Researcher: The target is an ArsR/SmtB family metalloregulator transcription factor.

Target sequence: MDSPQTLQRLHADELPAVDGPASAGDEACCEPSAQPSLDAYEAQVRASVFKALADPNRLRLLSIVKSADGGEACVCDLTEPLDLGQPTVSHHLKILVDAGLLHREKRGTWAYYSLVPGAIERTSGLLETL

Starting minibinder: SDEAKEVLKIIADALKNGPDAKKEAAKKLNELNGPYLLDDFEIYVDKDGRLVLYDPDLDQTYYIRDVKGDTVYLYNKNKPKPEKVTAKDFFAD

Predicted starting complex, target first:
Amino acid sequence: MDSPQTLQRLHADELPAVDGPASAGDEACCEPSAQPSLDAYEAQVRASVFKALADPNRLRLLSIVKSADGGEACVCDLTEPLDLGQPTVSHHLKILVDAGLLHREKRGTWAYYSLVPGAIERTSGLLETL
Amino acid sequence: SDEAKEVLKIIADALKNGPDAKKEAAKKLNELNGPYLLDDFEIYVDKDGRLVLYDPDLDQTYYIRDVKGDTVYLYNKNKPKPEKVTAKDFFAD
Repeated sequence: MDSPQTLQRLHADELPAVDGPASAGDEACCEPSAQPSLDAYEAQVRASVFKALADPNRLRLLSIVKSADGGEACVCDLTEPLDLGQPTVSHHLKILVDAGLLHREKRGTWAYYSLVPGAIERTSGLLETL
Repeated sequence: SDEAKEVLKIIADALKNGPDAKKEAAKKLNELNGPYLLDDFEIYVDKDGRLVLYDPDLDQTYYIRDVKGDTVYLYNKNKPKPEKVTAKDFFAD
């Protein structure tokens, strides 16, 4: 039984029956609070993900990993085409891992990077759901 | 940037001096906040008095060998060519 007044602003008492004397109560007609505009915290979280993408080298790294055979690439394969020192590439990869776009796995002496499943779609959604 | 110039100067001065000056430089570099070189990496002086940059994500050790202009030259004994890191790259966001 869903009462038309019922997702009300209070939680003290909510699923009342259909009849009650004078039960105007429930509810309060809450205006839908403005359906969600981003708050400051969520804006910061989304901005940090977009900042991780806002670099030509990081976009190239993502592209190389995405097209790699088997869906993963070692750090050597990622460094070679970029004409950057490996420490610089490692830094860019860390940014992408921290943003949830790549996954790092160490296998013996080698580090391998793969796309986090669904991460590209979720990132596109951050812009679409503003 | 002023931060990149400061990092380059600290490294360049340390390379001209003995192990105690290199230890002070490593301490300064590890305390700086913001440059990826210092946030992502550990800088220390090894038992032979050499200034080292360690990458824990890759488990790679580099010897900091030279600074020319805006470029730091790093040597990894497992690779035949030195790595180059420029001031532009220090602050890649």

Modeller: All structures and outcomes here are computed predictions, with no experimental confirmation.

Researcher: The first trial is Asp55Ala, at a binder strand residue that hydrogen-bonds to target Ser90. Would I regret ordering it?

Modeller: Probably; predicted binding gets far worse. No reliable pose emerges, but alanine cannot make that side-chain bond, which may explain the loss.

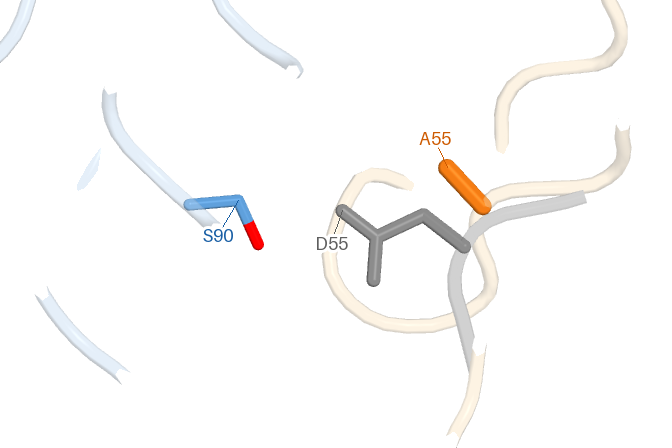
Asp55Ala beside target Ser90, with the old side chain gray, the new one orange and the target blue. Each close-up shows one of several predicted models, with close polar atoms joined by dashes; the text goes by what most predictions agree on, which may be fewer bonds.

Researcher: The binder's terminal Asp93 forms a salt bridge with target Arg58. Is Asp93Gln favourable?

Modeller: No, it is predicted to be highly unfavourable. Only a backbone hydrogen bond links it to Arg58, and binder Asp59 loses its bridge to target Lys106. The negative charge probably matters here.

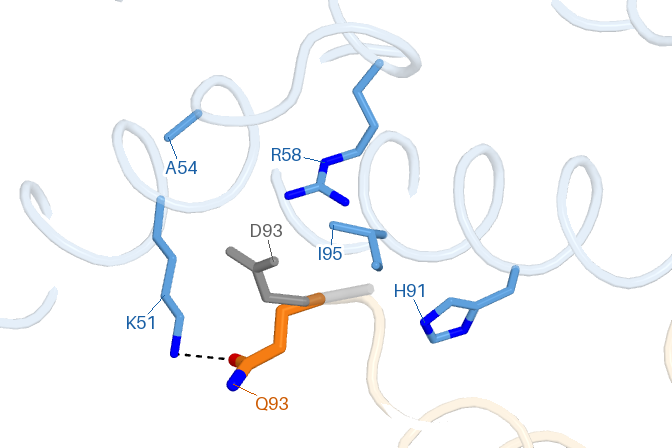
Asp93Gln with target Lys51, Arg58 and His91.

Researcher: On a binder strand, Tyr62 hydrogen-bonds to target Gln86 and rests against Pro87. What does Tyr62Ile do to binding?

Modeller: Modelled binding becomes much weaker, with no dependable placement. Isoleucine lacks both the hydroxyl and the ring, and either could matter.

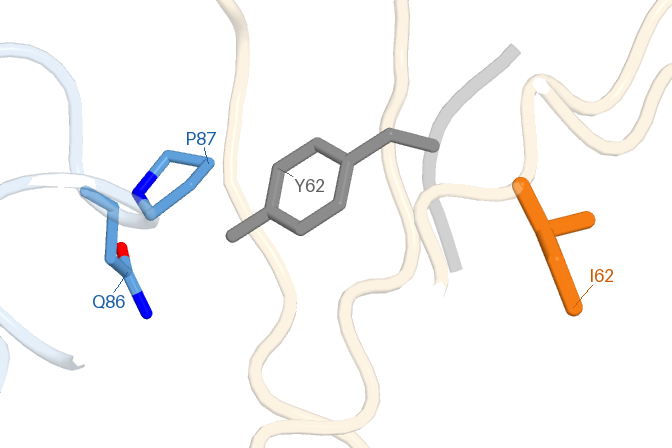
Tyr62Ile with target Gln86 and Pro87.

Researcher: Binder Leu74, on the next strand, also touches target Pro87. Is binding worse or better with Leu74Glu?

Modeller: Far worse, the prediction suggests. The pose is uncertain, but a carboxylate probably suits proline's nonpolar ring poorly.

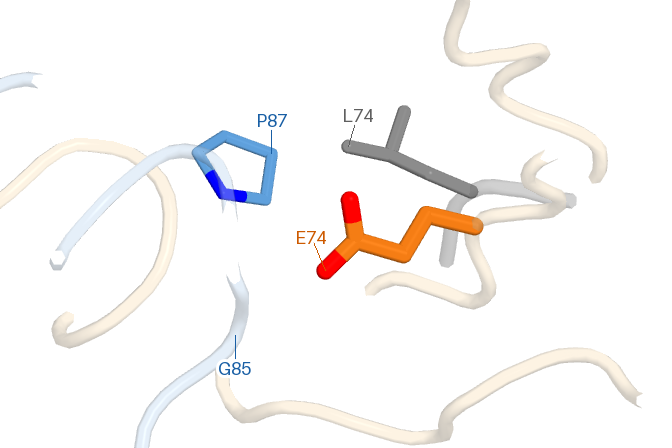
Leu74Glu overlaid on the earlier pose, near target Gly85 and Pro87.

Researcher: Binder helix residue Asp40 hydrogen-bonds to target His91 and touches Lys94, while binder loop residue Leu58 lies against target Val75, Gln86 and Ser90. Would I regret Asp40Asn with Leu58Asp?

Modeller: Probably; computed binding falls sharply. Asn40 keeps only the Lys94 contact, and Asp58 hydrogen-bonds to target Ser90 and Tyr113. Those bonds may be poor substitutes for leucine's packing, though this trial cannot separate the mutations.

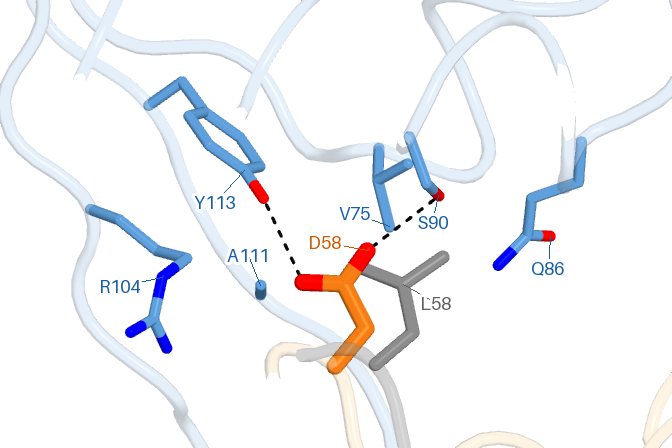
Leu58Asp with target Val75, Gln86, Ser90 and Tyr113.

Researcher: Back at binder Leu74, against target Pro87, is Leu74Lys a favourable change?

Modeller: No, it is strongly unfavourable in the prediction, again without a trustworthy pose. Both charges fare badly, suggesting that this position needs a nonpolar side chain.

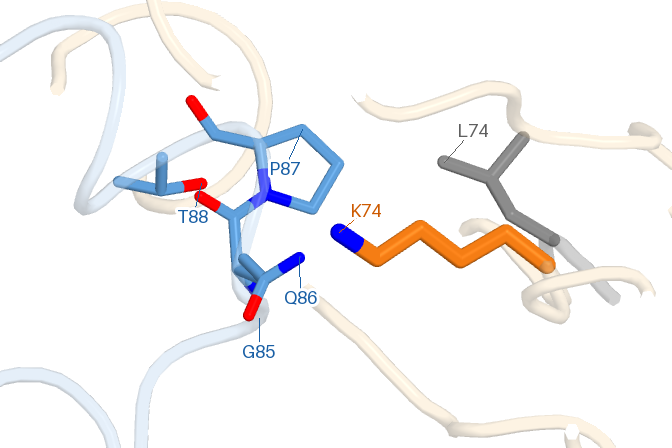
Leu74Lys overlaid on the earlier pose, near target Gly85 through Thr88.

Researcher: What follows from pairing Leu58Asp with Asp93Gln, changing the binder's contacts around target Val75 and its bridge to target Arg58?

Modeller: Predicted binding becomes much weaker. Asp58 bridges to target Arg104 and hydrogen-bonds to Ser90, with a backbone bond to Lys106; Gln93 has a backbone bond to Arg58. Binder Asp55 loses Ser90 and binder Asp57 loses its Arg104 bridge, so the new aspartate may compete with its neighbours. Asp93Gln is also damaging alone.

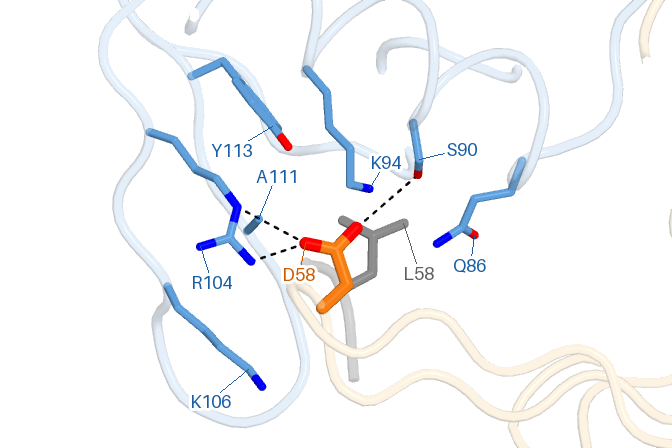
Leu58Asp with target Ser90, Arg104 and Lys106.

Researcher: Does Asp55Glu, at the binder's hydrogen bond to target Ser90, make binding worse or better?

Modeller: Much worse, as modelled. Glutamate keeps the bond, but binder Asp57 loses its bridge to target Arg104, and binder Leu58 leaves target Gln86 and Ser90. Taken with alanine, this suggests that both a bonding group and a short reach matter.

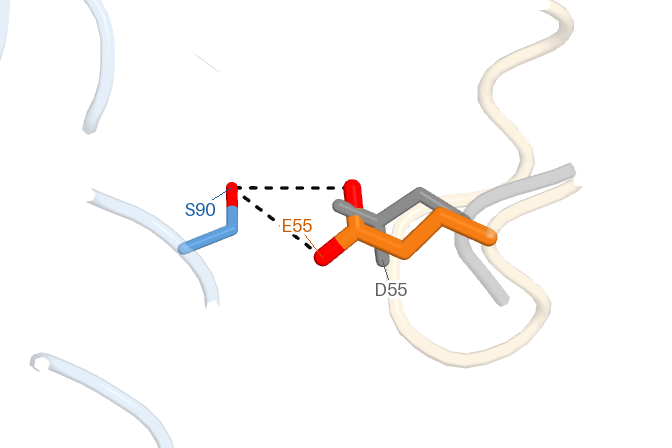
Asp55Glu beside target Ser90.

Researcher: Binder loop residue Phe41 touches target Pro87, and binder Leu58 covers the target's Val75 patch. Would I regret ordering Phe41Ala with Leu58Ala?

Modeller: Probably; expected binding is far worse, and no clear pose emerges. Lost nonpolar surface is a plausible cause, at either position or both. The starting sequence remains the working design.

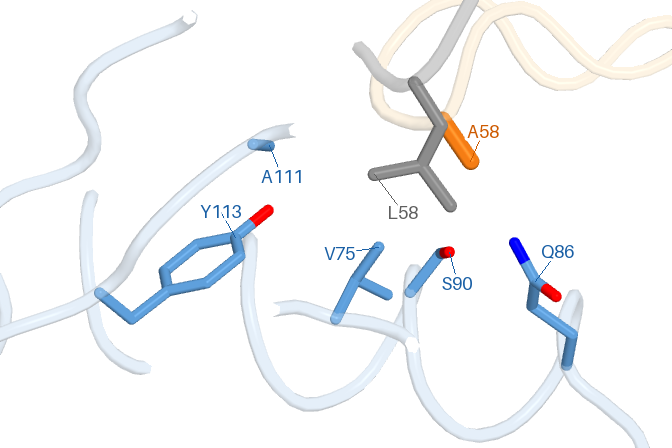
Leu58Ala with target Val75, Gln86 and Ser90.

Researcher: Ala92, in the binder's tail, makes a backbone hydrogen bond with target His91. Is Ala92Ile favourable?

Modeller: Yes, it is predicted to be favourable, and it enters the working design. Ile92 keeps the bond and nestles against target His91 and His92, while binder Leu58 gains target Tyr113. The larger side chain probably covers histidine surface that alanine cannot reach.

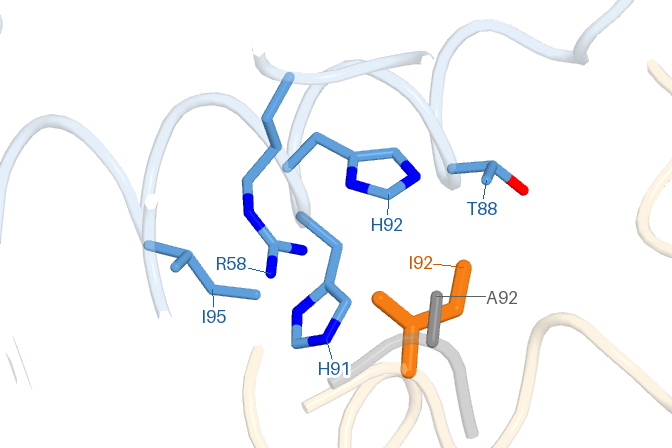
Ala92Ile with target Thr88, His91, His92 and Ile95.

Researcher: Binder loop residue Gly34 has no lasting target contact. What consequence does Gly34Val have?

Modeller: Essentially none; predicted binding is about the same, so it is not kept. Valine also makes no lasting contact. Binder Asp93 gains a salt bridge to target Lys51, without evident benefit.

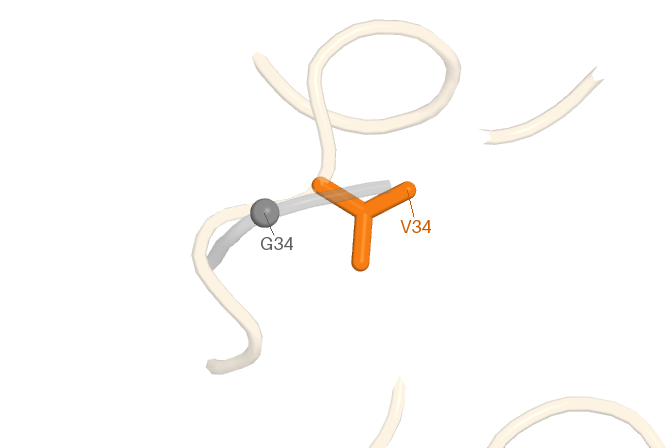
Gly34Val, with no target residue near enough to draw.

Researcher: In the working design, loop residue Asp57 bridges to target Lys94 and Arg104, and binder helix residue Asp89 hydrogen-bonds to target Thr88. Is Asp57Phe with Asp89Thr worse or better?

Modeller: Far worse, by prediction, with no settled pose. Removing an acid between two basic residues could be costly, but Asp89Thr may contribute too.

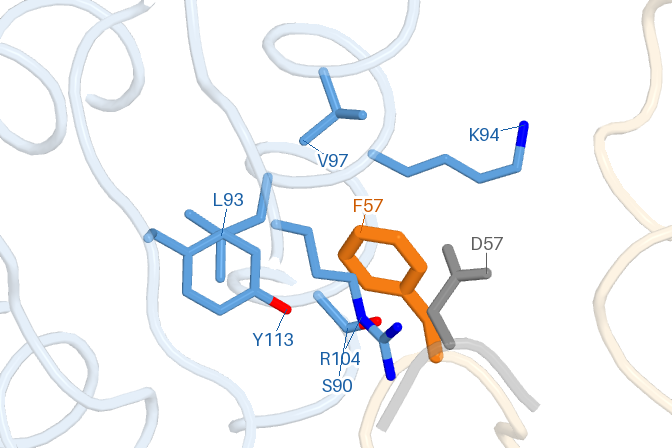
Asp57Phe with target Lys94, Arg104 and Tyr113.

Researcher: Would I regret Phe41Tyr with Leu58Phe? Binder Phe41 starts out against target Pro87, and binder Leu58 now touches target Val75, Gln86, Ser90 and Tyr113.

Modeller: Probably; modelled binding drops steeply. The binder shifts, with Tyr41 only grazing target Pro87 and Ser90, and Phe58 meeting target Val75, Thr79 and Gln86. Binder Asp57 loses its bridge to target Lys94. Extra bulk at either position may disturb the fit.

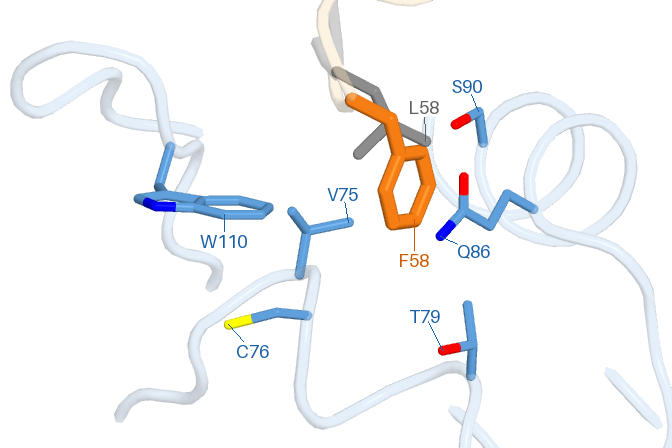
Leu58Phe with target Val75, Thr79 and Gln86, the old binder overlaid on the new pose.

Researcher: Binder loop residue Asn78 leans on target Thr109 and Trp110. Is Asn78Asp favourable?

Modeller: It is roughly neutral in the prediction and is not carried forward. Asp78 has no persistent target contact, suggesting that those contacts contribute little.

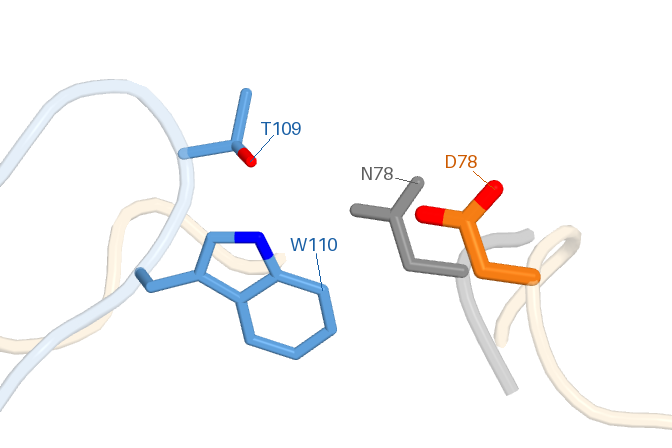
Asn78Asp with target Thr109 and Trp110.

Researcher: On one binder helix, Leu37 touches target Thr88 and His91, while Asp40 bonds to target His91 and touches Lys94. What does Leu37Met with Asp40Asn do?

Modeller: Predicted binding becomes stronger, and both join the working design. Met37 rests on His91, and Asn40 on Lys94. Binder Phe41 gains His91 and binder Asp93 bridges to target Lys51, although binder Asp57 loses its Lys94 bridge. Repacking around His91 may explain the gain, but neither mutation can be credited alone.

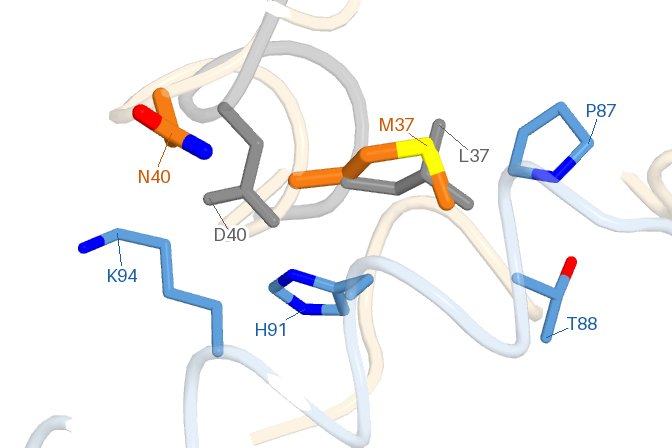
Leu37Met and Asp40Asn with target Pro87, Thr88, His91 and Lys94.

Researcher: Binder Ile92 sits against target His91 and His92. Is binding worse or better with the reversal, Ile92Ala?

Modeller: Worse, according to the prediction, so isoleucine stays. Alanine retains the backbone bond but loses the packing, and a new hydrogen bond from binder Asn40 to His91 does not compensate. This supports a role for isoleucine's bulk.

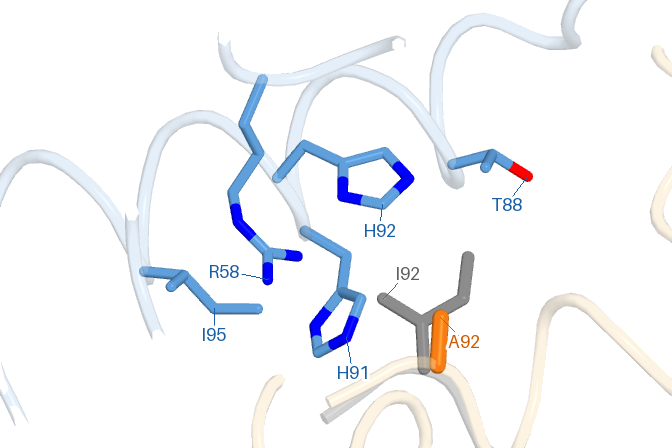
Ile92Ala with target Thr88, His91, His92 and Ile95.

Researcher: Which design is best overall?

Modeller: The one carrying Leu37Met, Asp40Asn and Ala92Ile. It is predicted to bind far better than the start, with a confidently modelled interface.

Final sequence: SDEAKEVLKIIADALKNGPDAKKEAAKKLNELNGPYMLDNFEIYVDKDGRLVLYDPDLDQTYYIRDVKGDTVYLYNKNKPKPEKVTAKDFFID

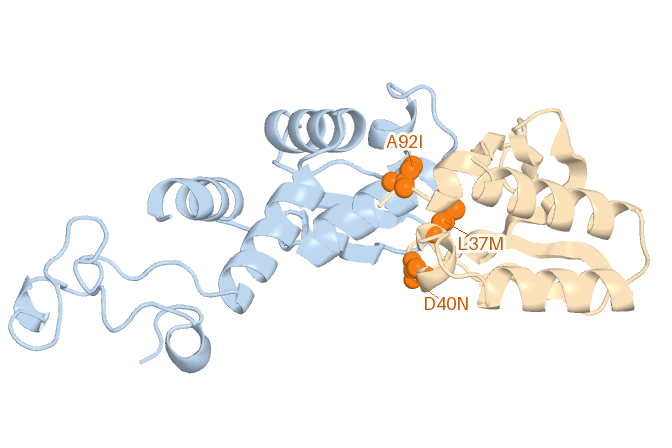
The final complex, with the target pale blue, the binder pale orange and the mutated side chains as orange spheres.

Researcher: What does this target want from a binder?

Modeller: The predictions favour close packing along the target helix from Gln86 to His92, flanked by acids facing basic residues. Around target Pro87, they favour tyrosine at binder position 62 and nonpolar leucine at 74, accompanied by Phe41 and the untested Val85. Around target His91 and His92, they favour a larger hydrophobic side chain such as isoleucine at binder position 92, with Met37 and Asn40 as a pair.

They also favour a short aspartate at binder position 55 for target Ser90, and an acid at 93 near target Lys51 and Arg58. Binder Asp57, Leu58 and Asp89 look worth keeping, although, like Phe41, they change only in paired mutations. The predictions argue against charge at 74, shortening or lengthening 55, neutralising 93, and assuming that extra polar contacts will repay lost packing.